# Substitutions in a nanobody against a Legionella winged helix-turn-helix protein

The target is a winged helix-turn-helix domain-containing protein from Legionella: MKKKNSPDSLGNPPKNSQGYSNLKPNQRARILKAFKINPRLSTFTLRKMGIVSPAPRIGELREFHEIDTEWTDEADENGVMHHIALYVYYGKKSDLEGN

The starting binder is a nanobody, numbered sequentially rather than by an antibody scheme: EVQLVESGGGLVQAGGSLRLSCAASGFTISSDPVYWYRQAPGKEREWVAAIRPNGITRYADSVKGRFTISRDNSKNTVYLQMNSLKPEDTAVYYCNVFRKISPSYTIDYWGQGTQVTVSS

Here is the predicted structure of the unmutated complex.
Amino acid sequence: MKKKNSPDSLGNPPKNSQGYSNLKPNQRARILKAFKINPRLSTFTLRKMGIVSPAPRIGELREFHEIDTEWTDEADENGVMHHIALYVYYGKKSDLEGN
Amino acid sequence: EVQLVESGGGLVQAGGSLRLSCAASGFTISSDPVYWYRQAPGKEREWVAAIRPNGITRYADSVKGRFTISRDNSKNTVYLQMNSLKPEDTAVYYCNVFRKISPSYTIDYWGQGTQVTVSS
């Protein structure tokens, strides 16, 4: 079943035509952009975005960003409930304005 | 029953100010992350501002310096002060509370939204 994530006209994986590739720095950038739309991203959501190994990428982002791990129940595409990680974004570490 | 009620939206001229409120009932808002989102017609919903349980605030770059999120625990209410409003701030503004029900179960609550219209 095809997703909206359409590469070229033949359904192949995206080529580097959009200025991005699936290299780790580009995956981290995509995760950060997604956090600005929704500050909570589950493991399932990240995998649907093409982030094959979400936990390592989140670990890398934590060097400069505040990201918590919570646990949540989420149905997969077949309706089966799973107990999975939910990553919660709180912003860059350098933006600490504690009051 | 848990409810979030946004208020304070309206029509305002560019350069003006509005203060939005998100009043919570059925739970105590003080321990929960609270977010403001907005959605303009034909656009994706976008994050605007957040206040963490420890009181630290964050803002989208497009509103930083103009908008201020705050929490008044005595009124069980979160505010969004919007200054120097621009036509591109026109949207329905939603309050979102991220509640942790148990160590392994979290829920998002969303308000119905309040319309903000900024005329040029």

Nothing here comes from an experiment; all structures and effects on binding are computed.

## Y35M

The Y35M variant is predicted to bind about as well as the starting design, which remains the running best. Binder Y35, in CDR1, rests against P39 in a target loop. The variant cannot be placed on the target with confidence, but methionine may offer the proline a comparable nonpolar surface.

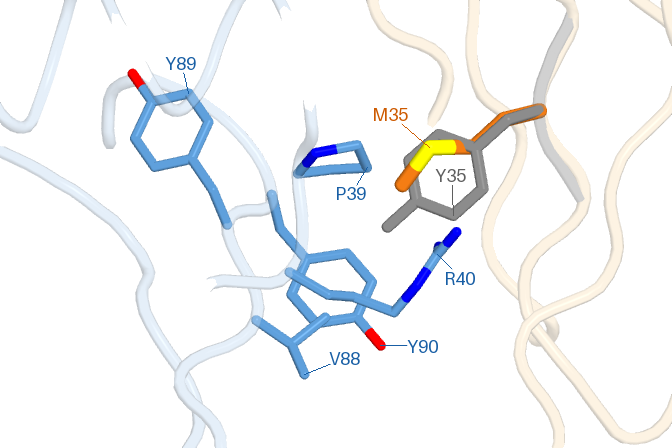
Y35M laid onto the earlier pose, with the old side chain gray, the new one orange, and target P39, R40, V88, Y89 and Y90 blue. The close-ups each come from a single predicted structure, whose polar contacts are dashed; the text goes by what most predictions agree on, which may be fewer bonds.

## Y35E

With Y35E, the binder is expected to hold the target less tightly than the running best does. Its pose is uncertain, but a likely cost is replacing the ring against target P39 with a carboxylate that prefers water.

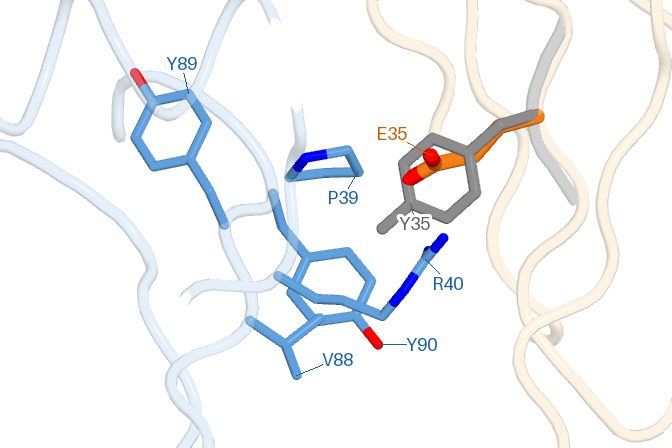
Y35E laid onto the earlier pose, near target P39, R40 and Y90.

## Y35D

For predicted binding, Y35D is a step backward from the running best. Again no reliable pose emerges. Aspartate has glutamate's charge and less reach, which suggests that the patch around target P39 disfavors acids, even with target R40 next door.

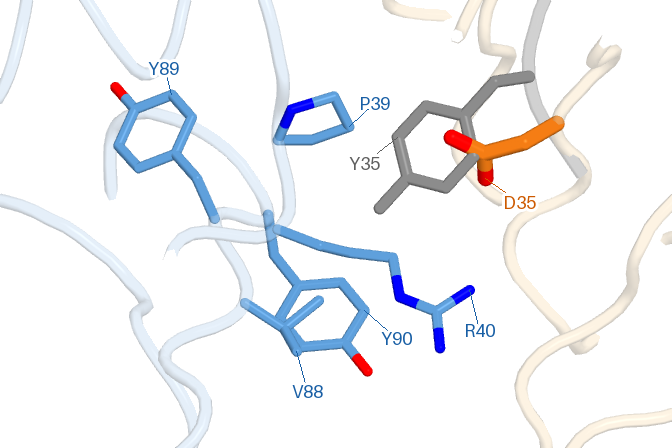
Y35D with target P39, R40, V88, Y89 and Y90.

## F98D

Modelled engagement of the target weakens with F98D. Binder F98, in CDR3, lies against the target's strand residues R40, E70, L86 and V88. The aspartate's position is unresolved, but it probably gives up hydrophobic contact with the leucine and valine while bringing a like charge toward the glutamate.

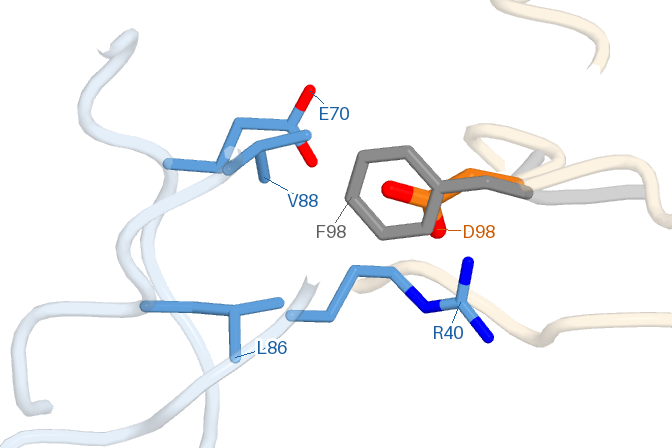
F98D with target R40, E70, L86 and V88.

## R52S

The R52S variant is predicted to bind worse than the running best. Binder R52, in CDR2, forms a salt bridge with target E66 and leans on target Y90. There is no dependable structure for the variant, but a short, neutral serine cannot keep that charge pair, and in this design perhaps nothing compensates.

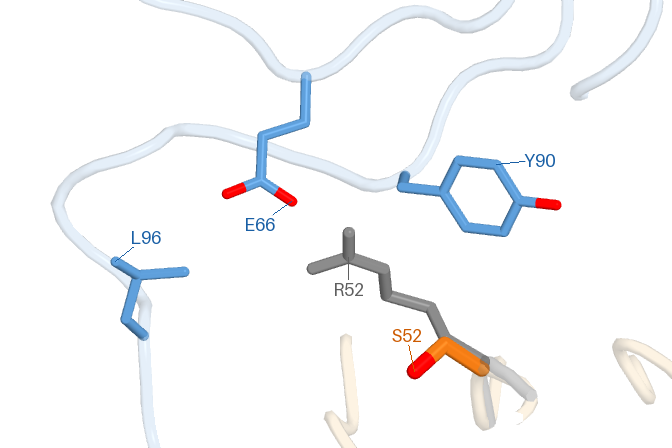
R52S laid onto the earlier pose, near target E66, Y90 and L96.

## R58K and S104T

Carrying R58K and S104T, the binder is computed to bind less tightly than the running best. Binder R58, in CDR2, also pairs with target E66 and lies along target Y90 and G91, whereas S104, in CDR3, only grazes target W71, T72 and H83. Lysine keeps the charge but lacks arginine's flat guanidinium group. That might matter, though with an uncertain pose and simultaneous changes, neither substitution can be blamed alone.

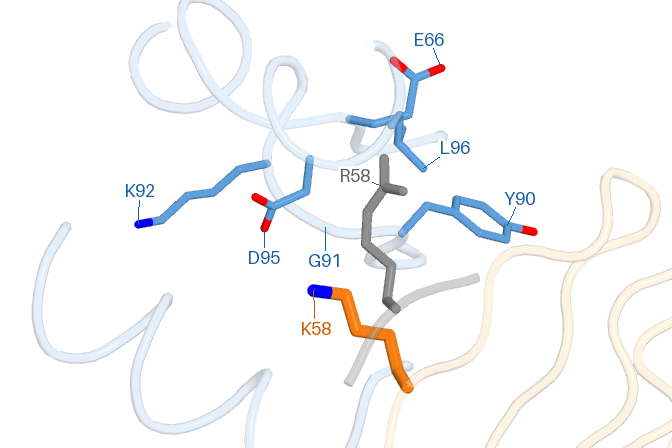
R58K with target E66, Y90, G91 and K92.

## D108V

In terms of predicted binding, D108V is a setback from the running best. Binder D108, in CDR3, makes a salt bridge with target R40. The variant has no trustworthy pose, but valine cannot supply the negative charge, which is the simplest explanation.

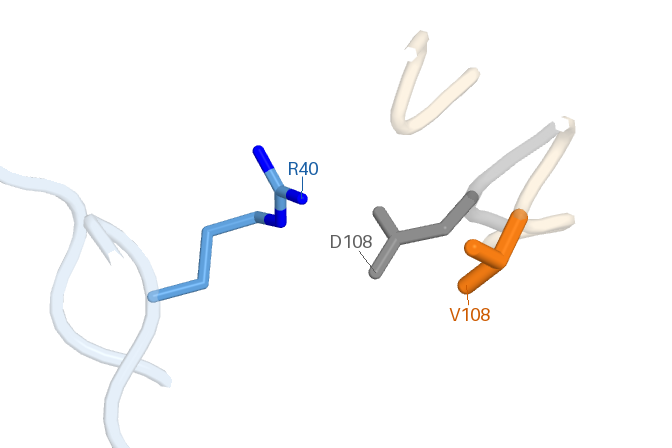
D108V laid onto the earlier pose, beside target R40.

## T106V

Predicted engagement is essentially unchanged by T106V, and the starting design stays the running best. Binder T106, in CDR3, only brushes target W71, T72 and L86, and the similarly sized valine makes no consistent contact. The hydroxyl appears to contribute little in this pose.

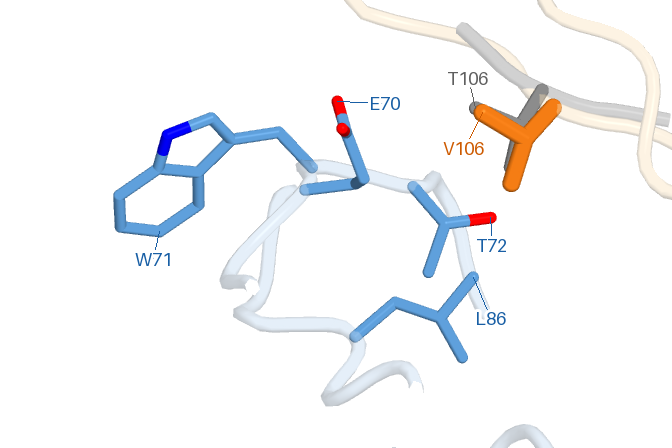
T106V with target E70, W71, T72 and L86.

## I56R

The I56R variant is predicted to bind better and becomes the running best. Binder I56, in CDR2, hardly reaches L96 in a target helix, whereas the longer arginine packs against it, plausibly using its aliphatic stem.

The whole binder also shifts. Its Y35 now meets target R40, framework Y37 hydrogen-bonds to that arginine, and framework W47 settles against target P39. In exchange, binder P33 leaves target Y90, binder Y37 leaves the proline, and binder W47 loses its backbone hydrogen bond with target K36. The gain may owe as much to this reseating as to the new side chain's own contact.

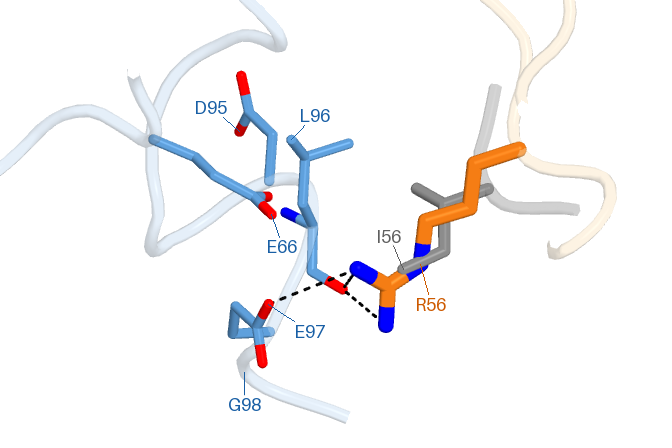
I56R with target E66, D95, L96, E97 and G98.

## K100R and T106I

Adding K100R and T106I to the I56R design gives a binder expected to bind less tightly than the running best. In CDR3, R100 keeps the lysine's salt bridge to target E70 and adds a hydrogen bond to the backbone of target W71. Binder T106, however, is well engaged in the running best, with a hydrogen bond to target E70 and backbone hydrogen bonds to target W71 and T72. Isoleucine merely rests against the glutamate.

The pose moves too, bringing binder P33 and Y35 onto target Y90 and undoing the recently gained contacts with target P39 and R40. Losing the threonine's bonds is a plausible cost, but the substitutions are not tested separately.

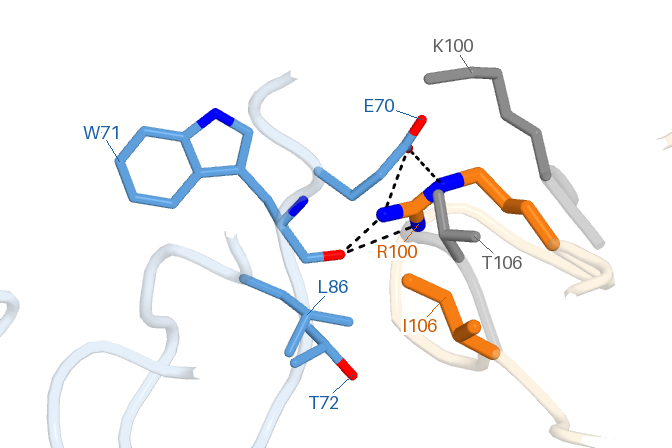
T106I and K100R with target E70, W71, T72 and L86.

## F98L

For computed binding, F98L is an improvement over the running best, and it is carried forward with I56R. Leucine keeps the phenylalanine's contacts with target R40 and L86 and gives up those with E70 and V88. Nearby, binder T106 gains packing against target E70, while binder Y105 loses its packing against target D73. A smaller side chain that is still hydrophobic may let CDR3 sit more comfortably on the strands.

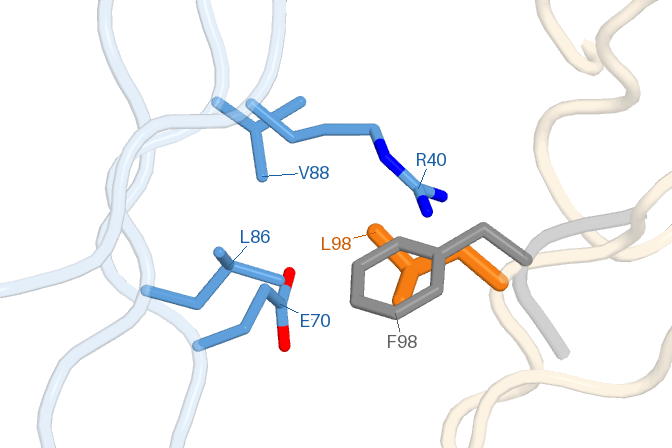
F98L with target R40, E70, L86 and V88.

## L98W

Modelled engagement falls sharply with L98W. Binder L98 fits against target R40 and L86, and the tryptophan variant finds no convincing pose. Since leucine outperforms phenylalanine here, the still larger indole is probably too bulky.

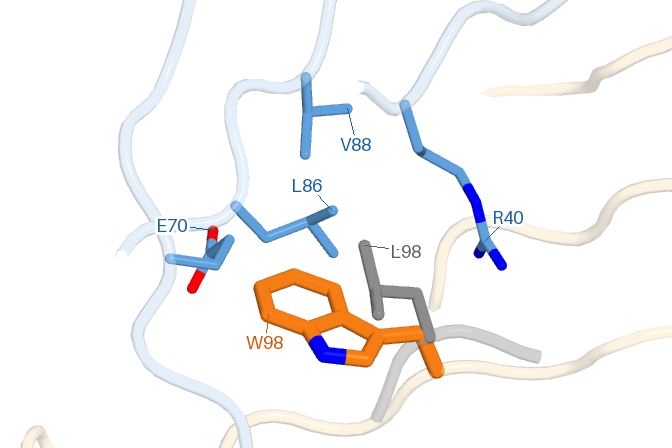
L98W laid onto the earlier pose, near target R40, E70, L86 and V88.

## Y35D and L98V

The variant with Y35D and L98V is predicted to bind far worse than the running best. Beforehand, binder Y35 covers target P39 and R40, and binder L98 touches target R40 and L86; neither replacement can be placed reliably. Valine may be too short, but Y35D is already unfavorable in the starting design, so this says little about valine itself.

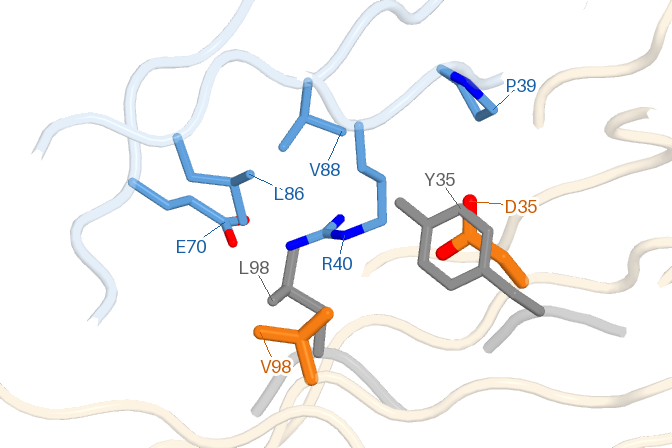
L98V and Y35D with target P39, R40, E70, L86 and V88.

## R52K

With R52K, the binder is expected to hold the target far less tightly than the running best does. Yet lysine retains both the salt bridge to target E66 and the packing against target Y90. The contacts do not explain this large loss.

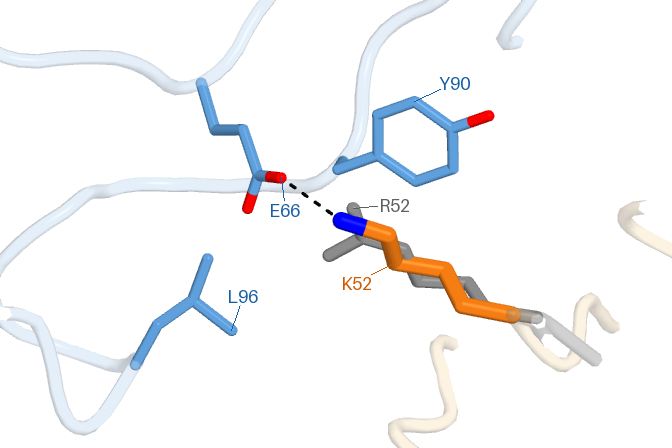
R52K with target E66, Y90 and L96.

## Y35D on the I56R and F98L background

In predicted binding, Y35D alone is a long step backward from the running best. Where the binder's tyrosine lies against target P39 and R40, aspartate scarcely reaches the proline and forms no salt bridge with the arginine. Lost packing and an unpaired charge are the likely costs. This substitution is thus enough to produce a large drop without L98V.

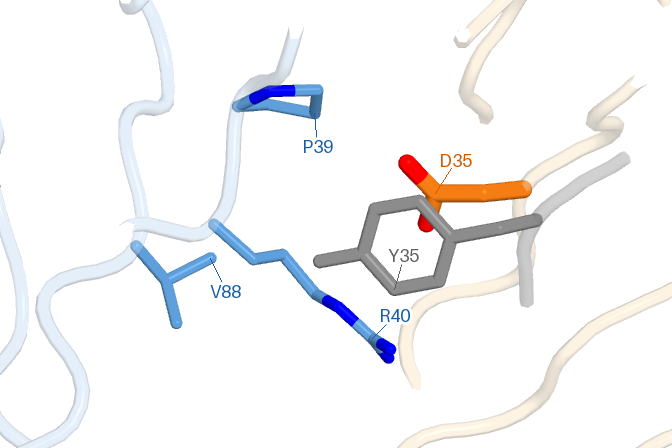
Y35D with target P39, R40 and V88.

## R56L and N96W

Computed engagement drops steeply when R56L and N96W are made together. Binder R56 lies against target L96 and N99 in the running best, while leucine only skims target E66. Binder N96, in CDR3, hydrogen-bonds to target R40, and tryptophan trades that bond for packing against target N38 and P39.

The pose shifts, with binder P33 and Y35 moving onto target Y90. Binder Y35 leaves target R40, and binder Y37 loses its hydrogen bonds to target N38 and R40. Stripping partners from that arginine looks costly, although either substitution could drive the loss.

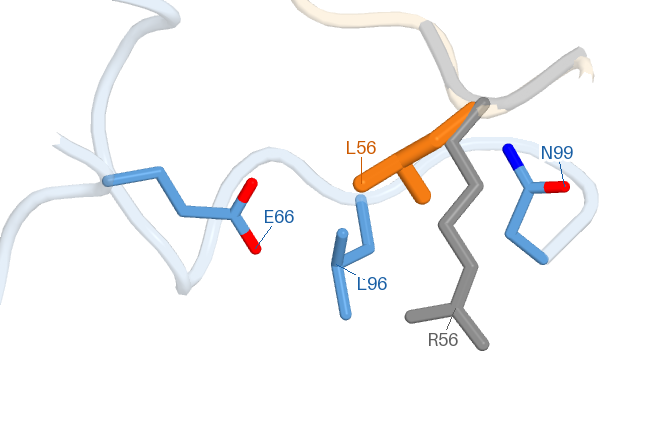
R56L, with the old binder laid onto the new pose, near target E66, L96 and N99.

## R52S and Y105H

The variant with R52S and Y105H is predicted to bind better and becomes the running best. Binder S52 loses the salt bridge to target E66 but still touches target Y90. In CDR3, Y105 hydrogen-bonds to target D73 and rests on target H83, whereas histidine makes only glancing contact with these and target W71.

The new contacts come from binder R56, which now packs against target Y90 and G91 and hydrogen-bonds to the backbone of target K92. A small residue at binder position 52 may make room for it, which would fit R52S being unfavorable when position 56 is isoleucine. No variant separates the two substitutions in this background, however, so the credit belongs to the pair.

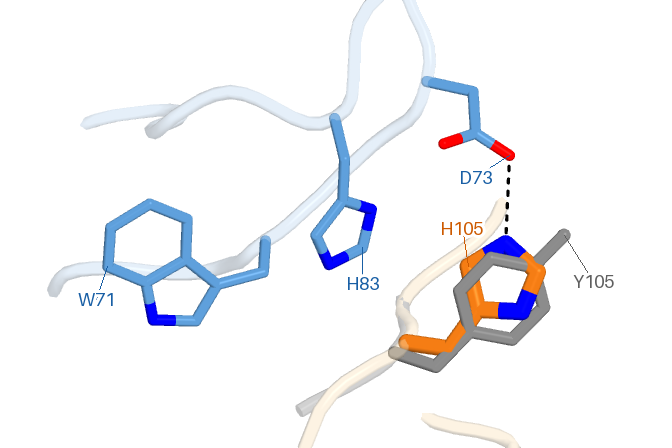
Y105H with target W71, D73 and H83.

## The design with R52S, I56R, F98L and Y105H

The overall best design carries R52S, I56R, F98L and Y105H. It is predicted to bind far better than the starting design, and its interface is modelled with confidence.

Its sequence is: EVQLVESGGGLVQAGGSLRLSCAASGFTISSDPVYWYRQAPGKEREWVAAISPNGRTRYADSVKGRFTISRDNSKNTVYLQMNSLKPEDTAVYYCNVLRKISPSHTIDYWGQGTQVTVSS

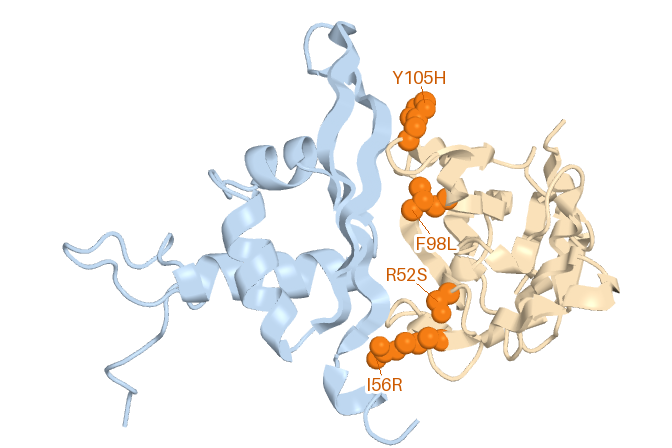
The whole final complex, with the target pale blue, the binder pale orange and the side chains that differ from the start as orange spheres.

## What this target wants from a binder

The predictions favor a binder that surrounds target R40 with complementary partners: an acid at binder position 108, hydrogen-bonding side chains at Y37 and N96, and an uncharged packing surface at position 35. Tyrosine serves at 35, and methionine does about as well in the starting design. Beside this cluster, binder W47 provides a broad aromatic face for target K36, I37 and P39.

Along the target's strands, they favor a medium-sized hydrophobic residue at binder position 98, with leucine against target L86 the best of those tried. Target E70 is met by the positive charge of binder K100 and a hydrogen bond from binder T106, whose backbone also pairs with that of target W71.

In CDR2, the favored arrangement has long arginines at 56 and 58 around target Y90, with binder R56 reaching the target's backbone and L96. Serine at 52 is favored only in the company of binder R56, L98 and H105, and that design does without a salt bridge to target E66.

The binder substitutions to avoid, on these predictions, are acids at 35, aspartate or tryptophan at 98, valine in place of the acid at 108, and lysine at 52. The pairs R58K with S104T, K100R with T106I, and R56L with N96W are also disfavored, with no verdict on their individual members. A substitution that loses in one background can still deserve another look once its neighbors have changed.